Side-chain swaps in a minibinder against a bacterial bAvd-like protein

The binder covers a mostly helical surface of its target, a bacterial bAvd-like domain-containing protein, where aromatic and aliphatic side chains lie among charged ones. All structures and outcomes here are computed, with no binding experiment behind them.

Target sequence: MSTNTTNPQAAIHHKCRELILLLNVNLNHFPRHEKYGLCQEIRQAVYDVLAGIVECQKRYHNKTSLSKLDVRHEQLRTFVNLAFELGYFEFEHHKRARSAAESLRRYTAVSVLINELGAMIGGWIRSLRASPQAE

Starting binder: DEAERDLEEFRRLIEENKDDIDNGRLSSEDFEKILQIIVDILEGSDDEDVIGEIKRFLKTLVEKSKNPRIRLVARIILKQLEQ

Predicted complex (target, then binder):
């Protein structure tokens, strides 16, 4: 497959940037009292993931950096799921089913990107185990 | 029509993944695929029987899934559908 041989690290970087853009759109609609609370935590978490990707790409020995990236990614997922639980993806709509559908649509779009990024991080970690000589 | 097609696809995916769902092994990837279809169904229908089918699937995940993230998300969606 051409994608696994040409630039898989560009793909993970692009996925993270796509996630940042979508998160910023949604975060602009969260309650104002969260501006320096959960909104700030989510923005920091996703920027930390981006920085972690860069660190993993630049380090010669990156097993520890990848483990840290995996943790940062899980922290991001945790904060996003908290926002969903608190109802922050629901932007004041009418009937319960329609409001639930809109909230779920917004959350699911974000969650899909988080999961795809997680799969890329996991694949990266597994590729290190499959190449033990790369110490 | 689109609503009937989405509901048929939901039912087909549930049946295709029945063993994994019933034994708590539904993967996050398959869960996300089913969630996308649930979104499409809920946007097109407020039929109580259809919502009931979705709730039953989610309740099974809350009870059976070995993945705590899937259990959490399913519980949140159930709560939102019952409001």
């Amino acid at each position: 497959m051409s994608t696994n041989t040409t630039n898989p690290q560009a793909a993970i970087h692009h996925k993270c940037r796509e996630l940042i853009l979508l998160l910023n759109v949604n975060l602009n609609h969260f309650p104002r009292h969260e501006k320096y609370g959960l909104c700030q935590e989510i923005r920091q978490a996703v920027y930390d993931v981006l920085a972690g990707i860069v660190e993993c790409q630049k380090r010669y020995h990156n097993k520890t950096s990848l483990s840290k990236l995996d943790v940062r990614h899980e922290q991001l997922r945790t904060f996003v799921n908290l926002a969903f639980e608190l109802g922050y993806f629901e932007f004041e709509h009418h009937k319960r089913a329609r409001s639930a559908a809109e909230s779920l649509r917004r959350y699911t779009a974000v969650s899909v990107l988080i999961n795809e990024l997680g799969a890329m991080i996991g694949g990266w970690i597994r590729s290190l185990r499959a190449s033990p000589q790369a110490e | 029509d689109e609503a009937e097609r989405d509901l048929e696809e939901f039912r087909r995916l549930i049946e295709e993944n029945k063993d994994d769902i019933d034994n708590g092994r539904l993967s996050s990837e398959d869960f996300e695929k089913i969630l996308q279809i649930i979104v499409d169904i809920l946007e097109g229908s407020d039929d109580e029987d259809v919502i009931g089918e979705i709730k039953r699937f989610l309740k099974t995940l809350v009870e059976k899934s070995k993945n705590p993230r899937i259990r959490l998300v399913a519980r949140i969606i159930l709560k939102q559908l019952e409001q």

The 83-residue binder meets this surface with its second and fourth helices. Every swap is in the binder, and each mutant is built on and compared with the current lead, initially the starting design.

1. What happens when helix 2 takes Glu32Lys, Leu35Pro and Leu42Ser? Prediction: the mutant binds worse and is set aside. Originally, Glu32 hydrogen-bonds to the target's Ser111 and Asn115, and Leu42 rests on its Ala101. The mutant cannot be placed reliably, perhaps because proline disrupts the helix.

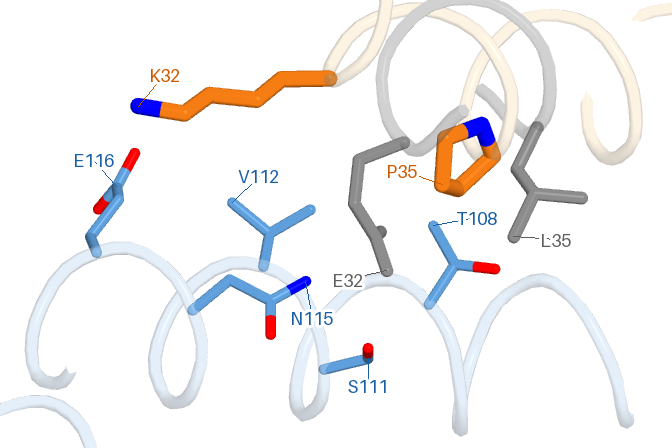
Glu32Lys and Leu35Pro overlaid on the earlier pose near the target's Thr108, Ser111 and Asn115, with old side chains gray, new ones orange and target residues blue. Only one of the repeated predictions is pictured each time, with dashes for its possible hydrogen bonds; only those that persist from model to model count as bonds in the text.

2. How does helix 4 respond to Leu72Phe and Ile76Val? Prediction: binding improves, and this becomes the current lead. Leu72 only grazes the target's Asn81 and Glu85, whereas Phe72 lies against both and its Phe84. Val76 keeps isoleucine's contacts, so the broad new ring is the likelier contributor.

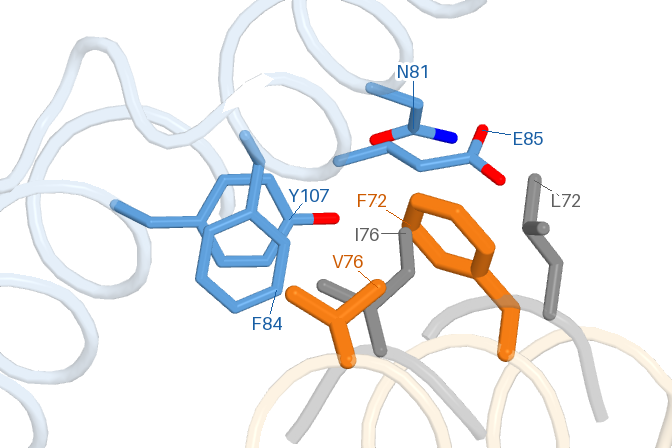
Leu72Phe and Ile76Val beside the target's Asn81, Phe84 and Glu85.

3. What about Asp30Asn, Glu32Ser and Val39Ser in helix 2? Prediction: these swaps impair binding and are dropped. Positions 30 and 32 have little target contact before or after. Ser39 trades valine's packing against the target's Leu104 and Arg105 for a hydrogen bond to that arginine, possibly a poor exchange here.

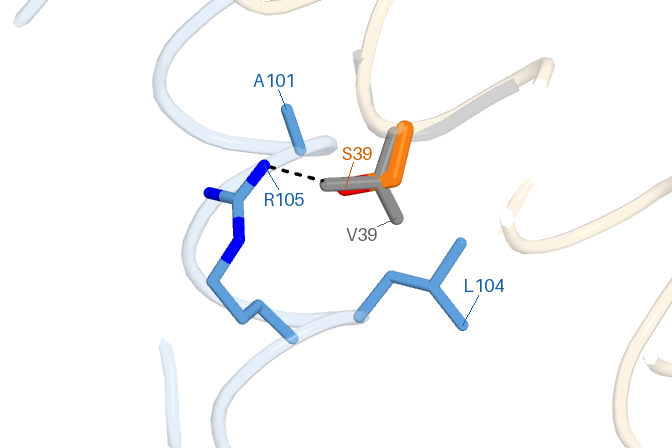
Val39Ser near the target's Ala101, Leu104 and Arg105.

4. Suppose Val39Ser comes with Leu35Asn instead? Prediction: binding is weaker, so the lead stands. Asn35 still meets the target's Leu104, but Ser39 retains only its Arg105. Two polar replacements may leave the leucine poorly covered, and the binder's Gln80 also loses the target's Glu90.

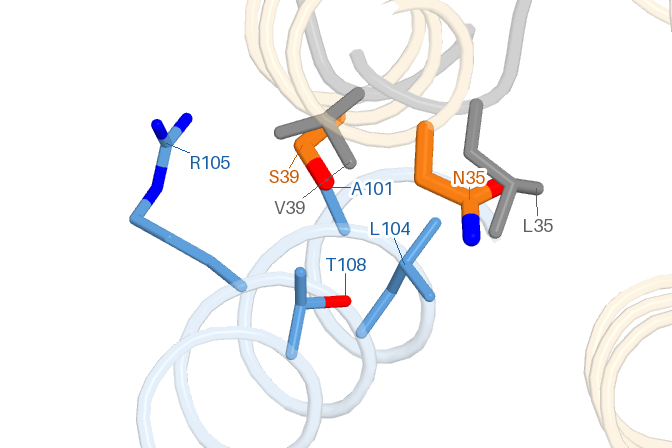
Val39Ser and Leu35Asn around the target's Leu104 and Arg105.

5. What do Gln36Phe in helix 2 and Asp46Glu in the following loop do? Prediction: binding is about the same, and neither is kept. Phe36 reaches the target's Thr108 and Val112, where glutamine had no steady partner. Glu46 exchanges a salt bridge to the target's Lys95 for hydrogen bonds to its Ala97 and Arg98 backbone. Gains and losses may cancel.

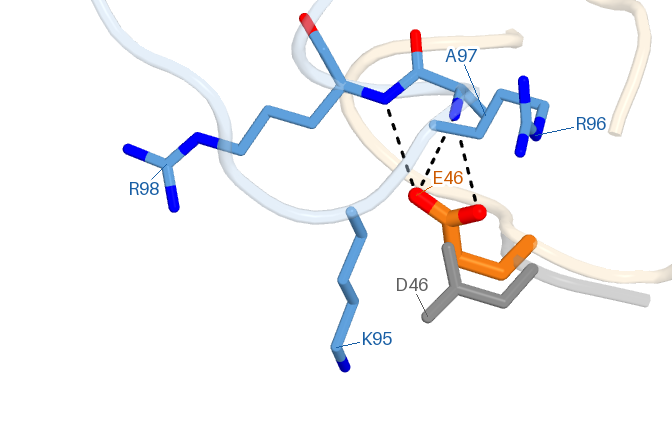
Asp46Glu beside the target's Lys95, Ala97 and Arg98.

6. How do Leu35Trp, Ser45Ala and Glu48Asp fare? Prediction: the combination is unfavorable and is discarded. Trp35 extends leucine's reach from the target's Leu104 to its Tyr107 and Thr108, while position 45 still just brushes the target. In helix 3, the shorter Asp48 loses the salt bridge to the target's Arg96, which may outweigh the added packing.

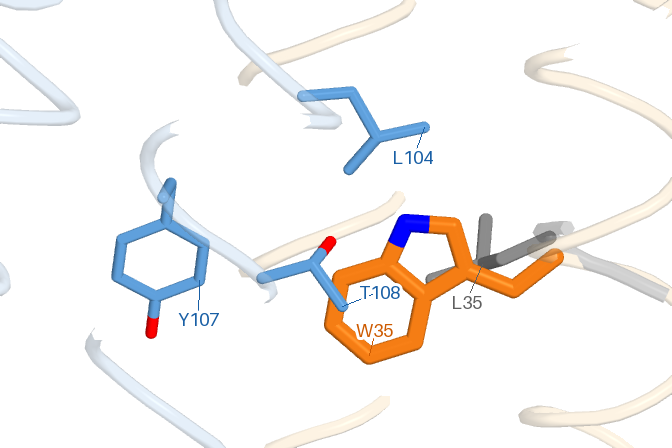
Leu35Trp with the target's Leu104, Tyr107 and Thr108.

7. What follows from Glu43Asn, Phe72Gln and Val73Ile? Prediction: the mutant binds far worse, leaving the lead in place. Ile73 keeps valine's contacts with the target's Phe84 and Tyr107. However, neutral Asn43 gives up the salt bridge to the target's Arg105, and Gln72 loses nearly all the ring's packing. Either loss could be responsible.

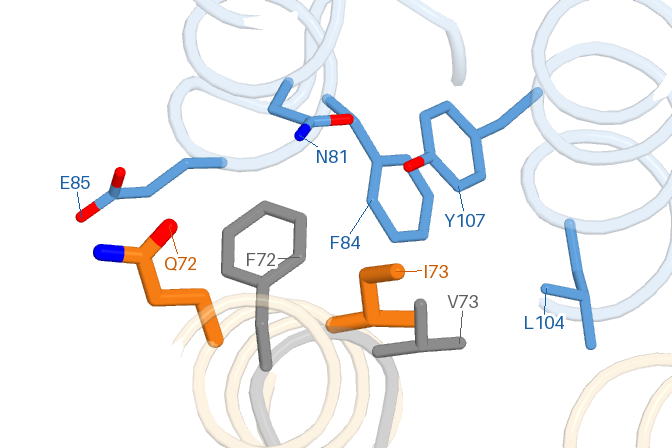
Val73Ile and Phe72Gln near the target's Phe84, Glu85 and Tyr107.

8. And Phe72His with Glu82Asp, both in helix 4? Prediction: binding is much weaker, and the pair is dropped. Position 82 hardly meets the target either way. The smaller, more polar His72 keeps the target's Asn81 and Glu85 but loses its Phe84, suggesting that a nonpolar ring suits this spot.

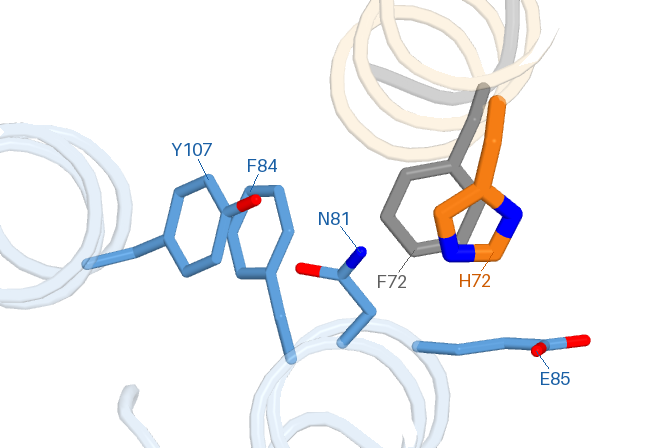
Phe72His facing the target's Asn81, Phe84 and Glu85.

9. Where do Asp46Ser and Val73His take us? Prediction: they greatly impair binding, so the lead stays. Ser46 cannot keep the salt bridge to the target's Lys95. His73 hydrogen-bonds to the target's Tyr107 but leaves its Phe84, probably a poor substitute for valine's nonpolar packing on both rings.

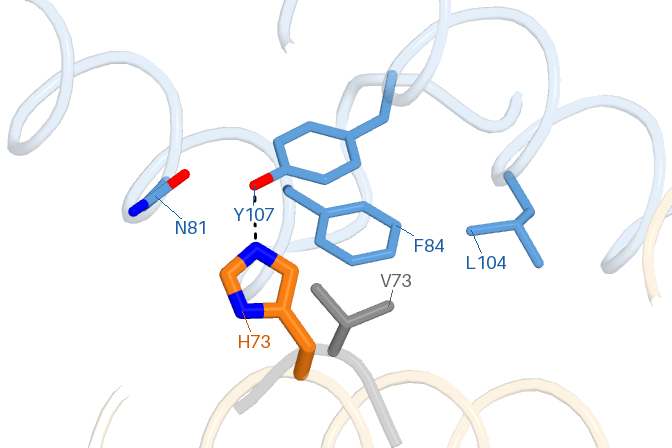
Val73His beside the target's Phe84 and Tyr107.

10. What is the effect of Glu48Met and Val76Phe? Prediction: strongly unfavorable, and neither carries forward. No dependable complex emerges, so explanations are tentative. Methionine cannot replace glutamate's salt bridge to the target's Arg96, and phenylalanine may be too bulky where valine fits against the target's Phe84 and Glu85.

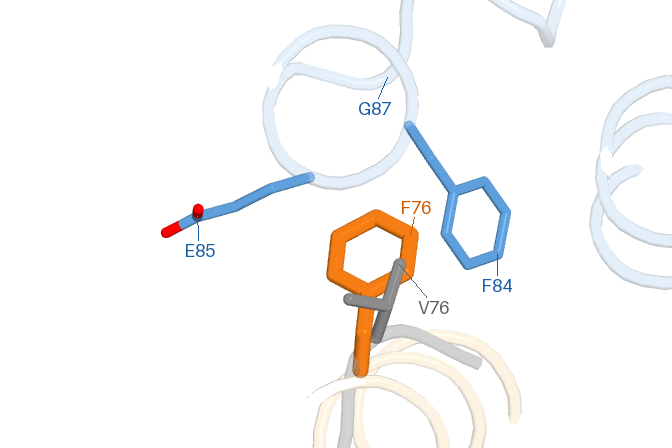
Val76Phe near the target's Phe84, Glu85 and Gly87.

11. What if Val39Ser and Asp46Glu join Gln80Lys? Prediction: this mutant binds more tightly and becomes the current lead. In helix 4, Lys80 turns glutamine's hydrogen bond with the target's Glu90 into a salt bridge. Glu46 touches the target's Lys95 and bonds to the nearby backbone, while Ser39 makes only glancing contacts. The new charge pair is a plausible cause, though it is not tested alone.

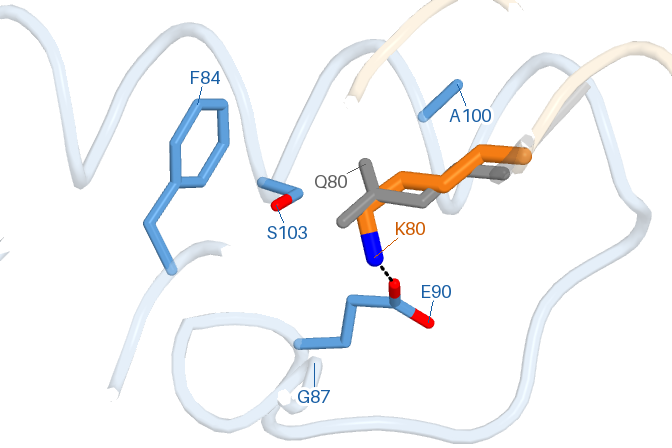
Gln80Lys among the target's Glu90, Ala100 and Ser103.

12. How does the new lead take Leu42Val, Glu43Arg and Leu81Val? Prediction: it binds far worse, and all three are discarded. Position 42 shifts from the target's Ala97 to its Ala101, and position 81 loses a backbone hydrogen bond to its Arg96. Arg43 pairs with the target's Glu102 but puts positive charge beside its Arg98 and Arg105, probably replacing attraction with repulsion.

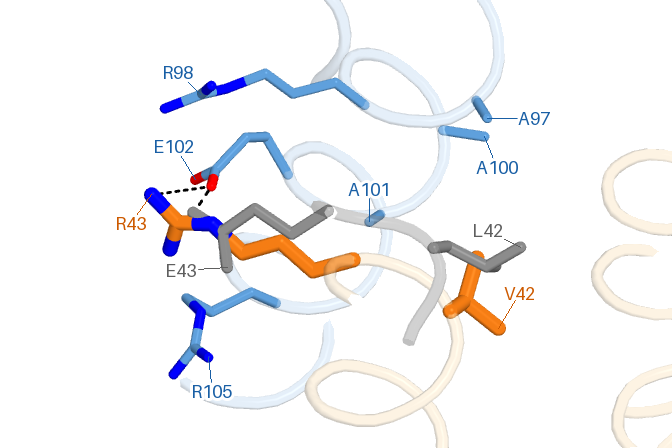
Glu43Arg and Leu42Val near the target's Arg98, Ala101, Glu102 and Arg105.

13. What about Glu43Lys with Leu81Trp? Prediction: binding is greatly impaired, and the lead holds. Lys43 sets a like charge beside the target's Arg105, and Trp81 has no lasting target contact. Every replacement of Glu43 breaks the same salt bridge, which points to a need for acid there, although other swaps always accompany it.

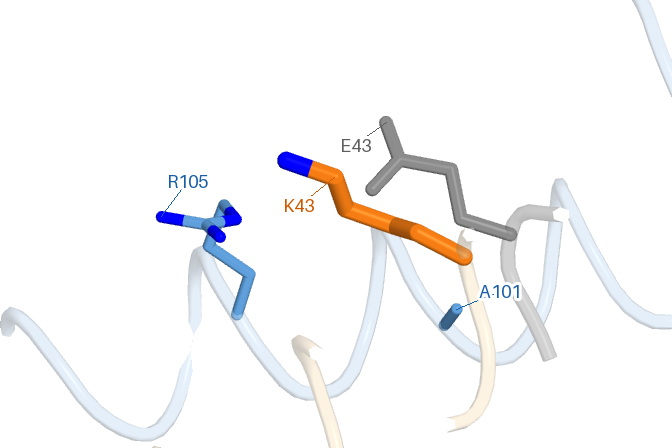
Glu43Lys beside the target's Ala101 and Arg105.

14. What comes of Leu42Pro and, at the binder's tail, Gln83Asp? Prediction: much weaker binding, so both are dropped. Beforehand, Leu42 rests on the target's Ala97 and Gln83 skims its Arg96. The mutant's position is uncertain; proline, which lacks a backbone amide hydrogen, may distort helix 2.

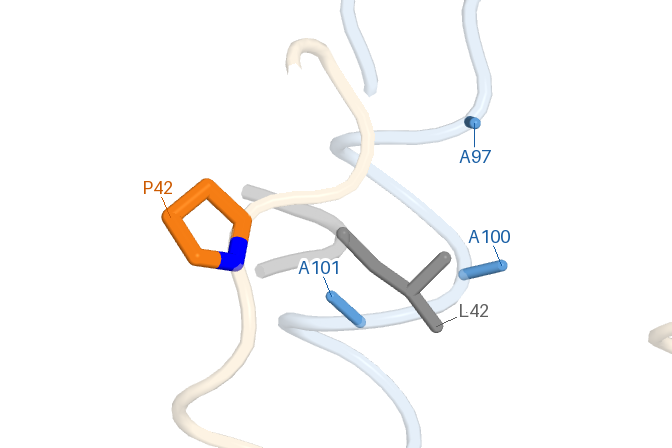
Leu42Pro near the target's Ala97, Ala100 and Ala101.

15. How do Glu32Ser and Ile77Met compare with the lead? Prediction: they improve binding and are both kept. Position 32 has no steady target partner either way. In helix 4, Met77 retains isoleucine's contacts with the target's Phe84 and Leu104 and adds its Ala100, so the longer, flexible chain probably fills this nonpolar patch better.

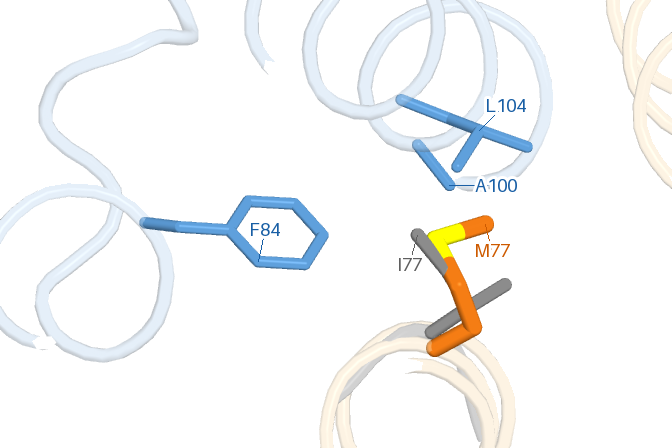
Ile77Met with the target's Phe84, Ala100 and Leu104.

16. What happens with Leu35Asn, Gln36Phe and Arg69Gln together? Prediction: binding is tighter, making this the current lead. In helix 4, Gln69 removes a positive charge beside the target's Arg77 and hydrogen-bonds to its Asn81 and Tyr107. Asn35 adds the target's Thr108 to its Leu104 contact, and Phe36 newly covers the target's Arg105 and Thr108. Relieved repulsion may help, but the credit cannot be divided.

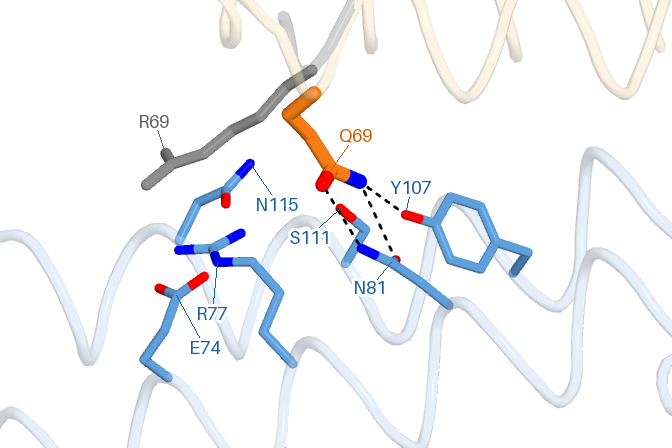
Arg69Gln among the target's Arg77, Asn81 and Tyr107.

17. What do Phe36Met, Glu46Gln and Gln83Phe bring? Prediction: the mutant binds worse and is not adopted. Met36 keeps the ring's partners, and Phe83 adds packing against the target's Arg96. Neutral Gln46 leaves the target's Lys95, while the binder's Asn35 and Phe72 lose the target's Thr108 and Phe84, respectively. These scattered losses may explain the decline.

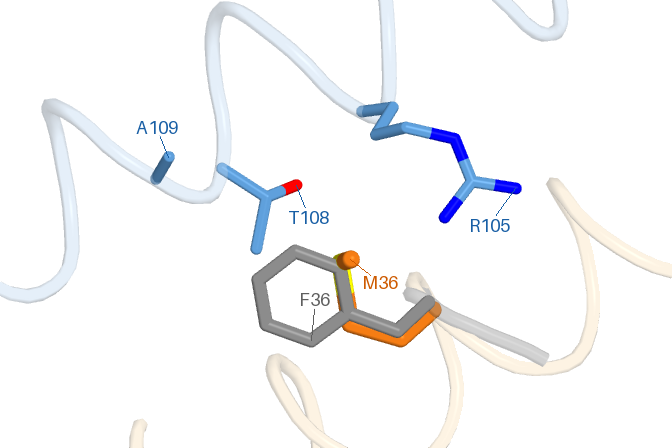
Phe36Met beside the target's Arg105, Thr108 and Ala109.

The best design overall is mutant 16, predicted to bind far better than the start, with a confidently modelled interface. It carries Glu32Ser, Leu35Asn, Gln36Phe, Val39Ser, Asp46Glu, Arg69Gln, Leu72Phe, Ile76Val, Ile77Met and Gln80Lys.

Final binder: DEAERDLEEFRRLIEENKDDIDNGRLSSEDFSKINFIISDILEGSEDEDVIGEIKRFLKTLVEKSKNPQIRFVARVMLKKLEQ

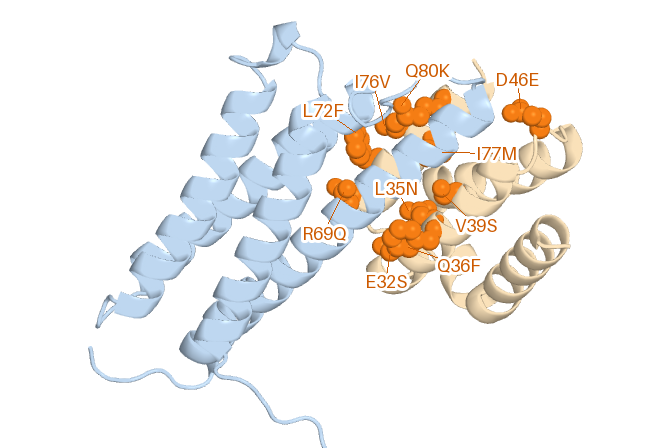
The final complex, with the target pale blue, the binder pale orange and side chains that differ from the start as orange spheres.

What does this target want? Bearing in mind that every mutant combines swaps, the predictions favor nonpolar cover for its Phe84, Leu104 and Tyr107: an aromatic ring at binder position 72, compact valines at 73 and 76, and methionine at 77. Around that patch they favor complementary charges, with binder acids at 40 and 43 facing the target's Arg105, another at 46 near its Lys95, and lysine at 80 facing its Glu90. Neutral, hydrogen-bonding glutamine appears to suit position 69.

Along helix 2, Leu42 covers the target's Ala97 and Ala101. Asn35, Phe36 and Ser39 also join the final interface, but each occurs in mutants with differing outcomes, so their value is uncertain. The predictions argue against proline in this helix, positive charge at 43, polar residues at 72 or 73, losing Glu48 and, tentatively, bulk at 76.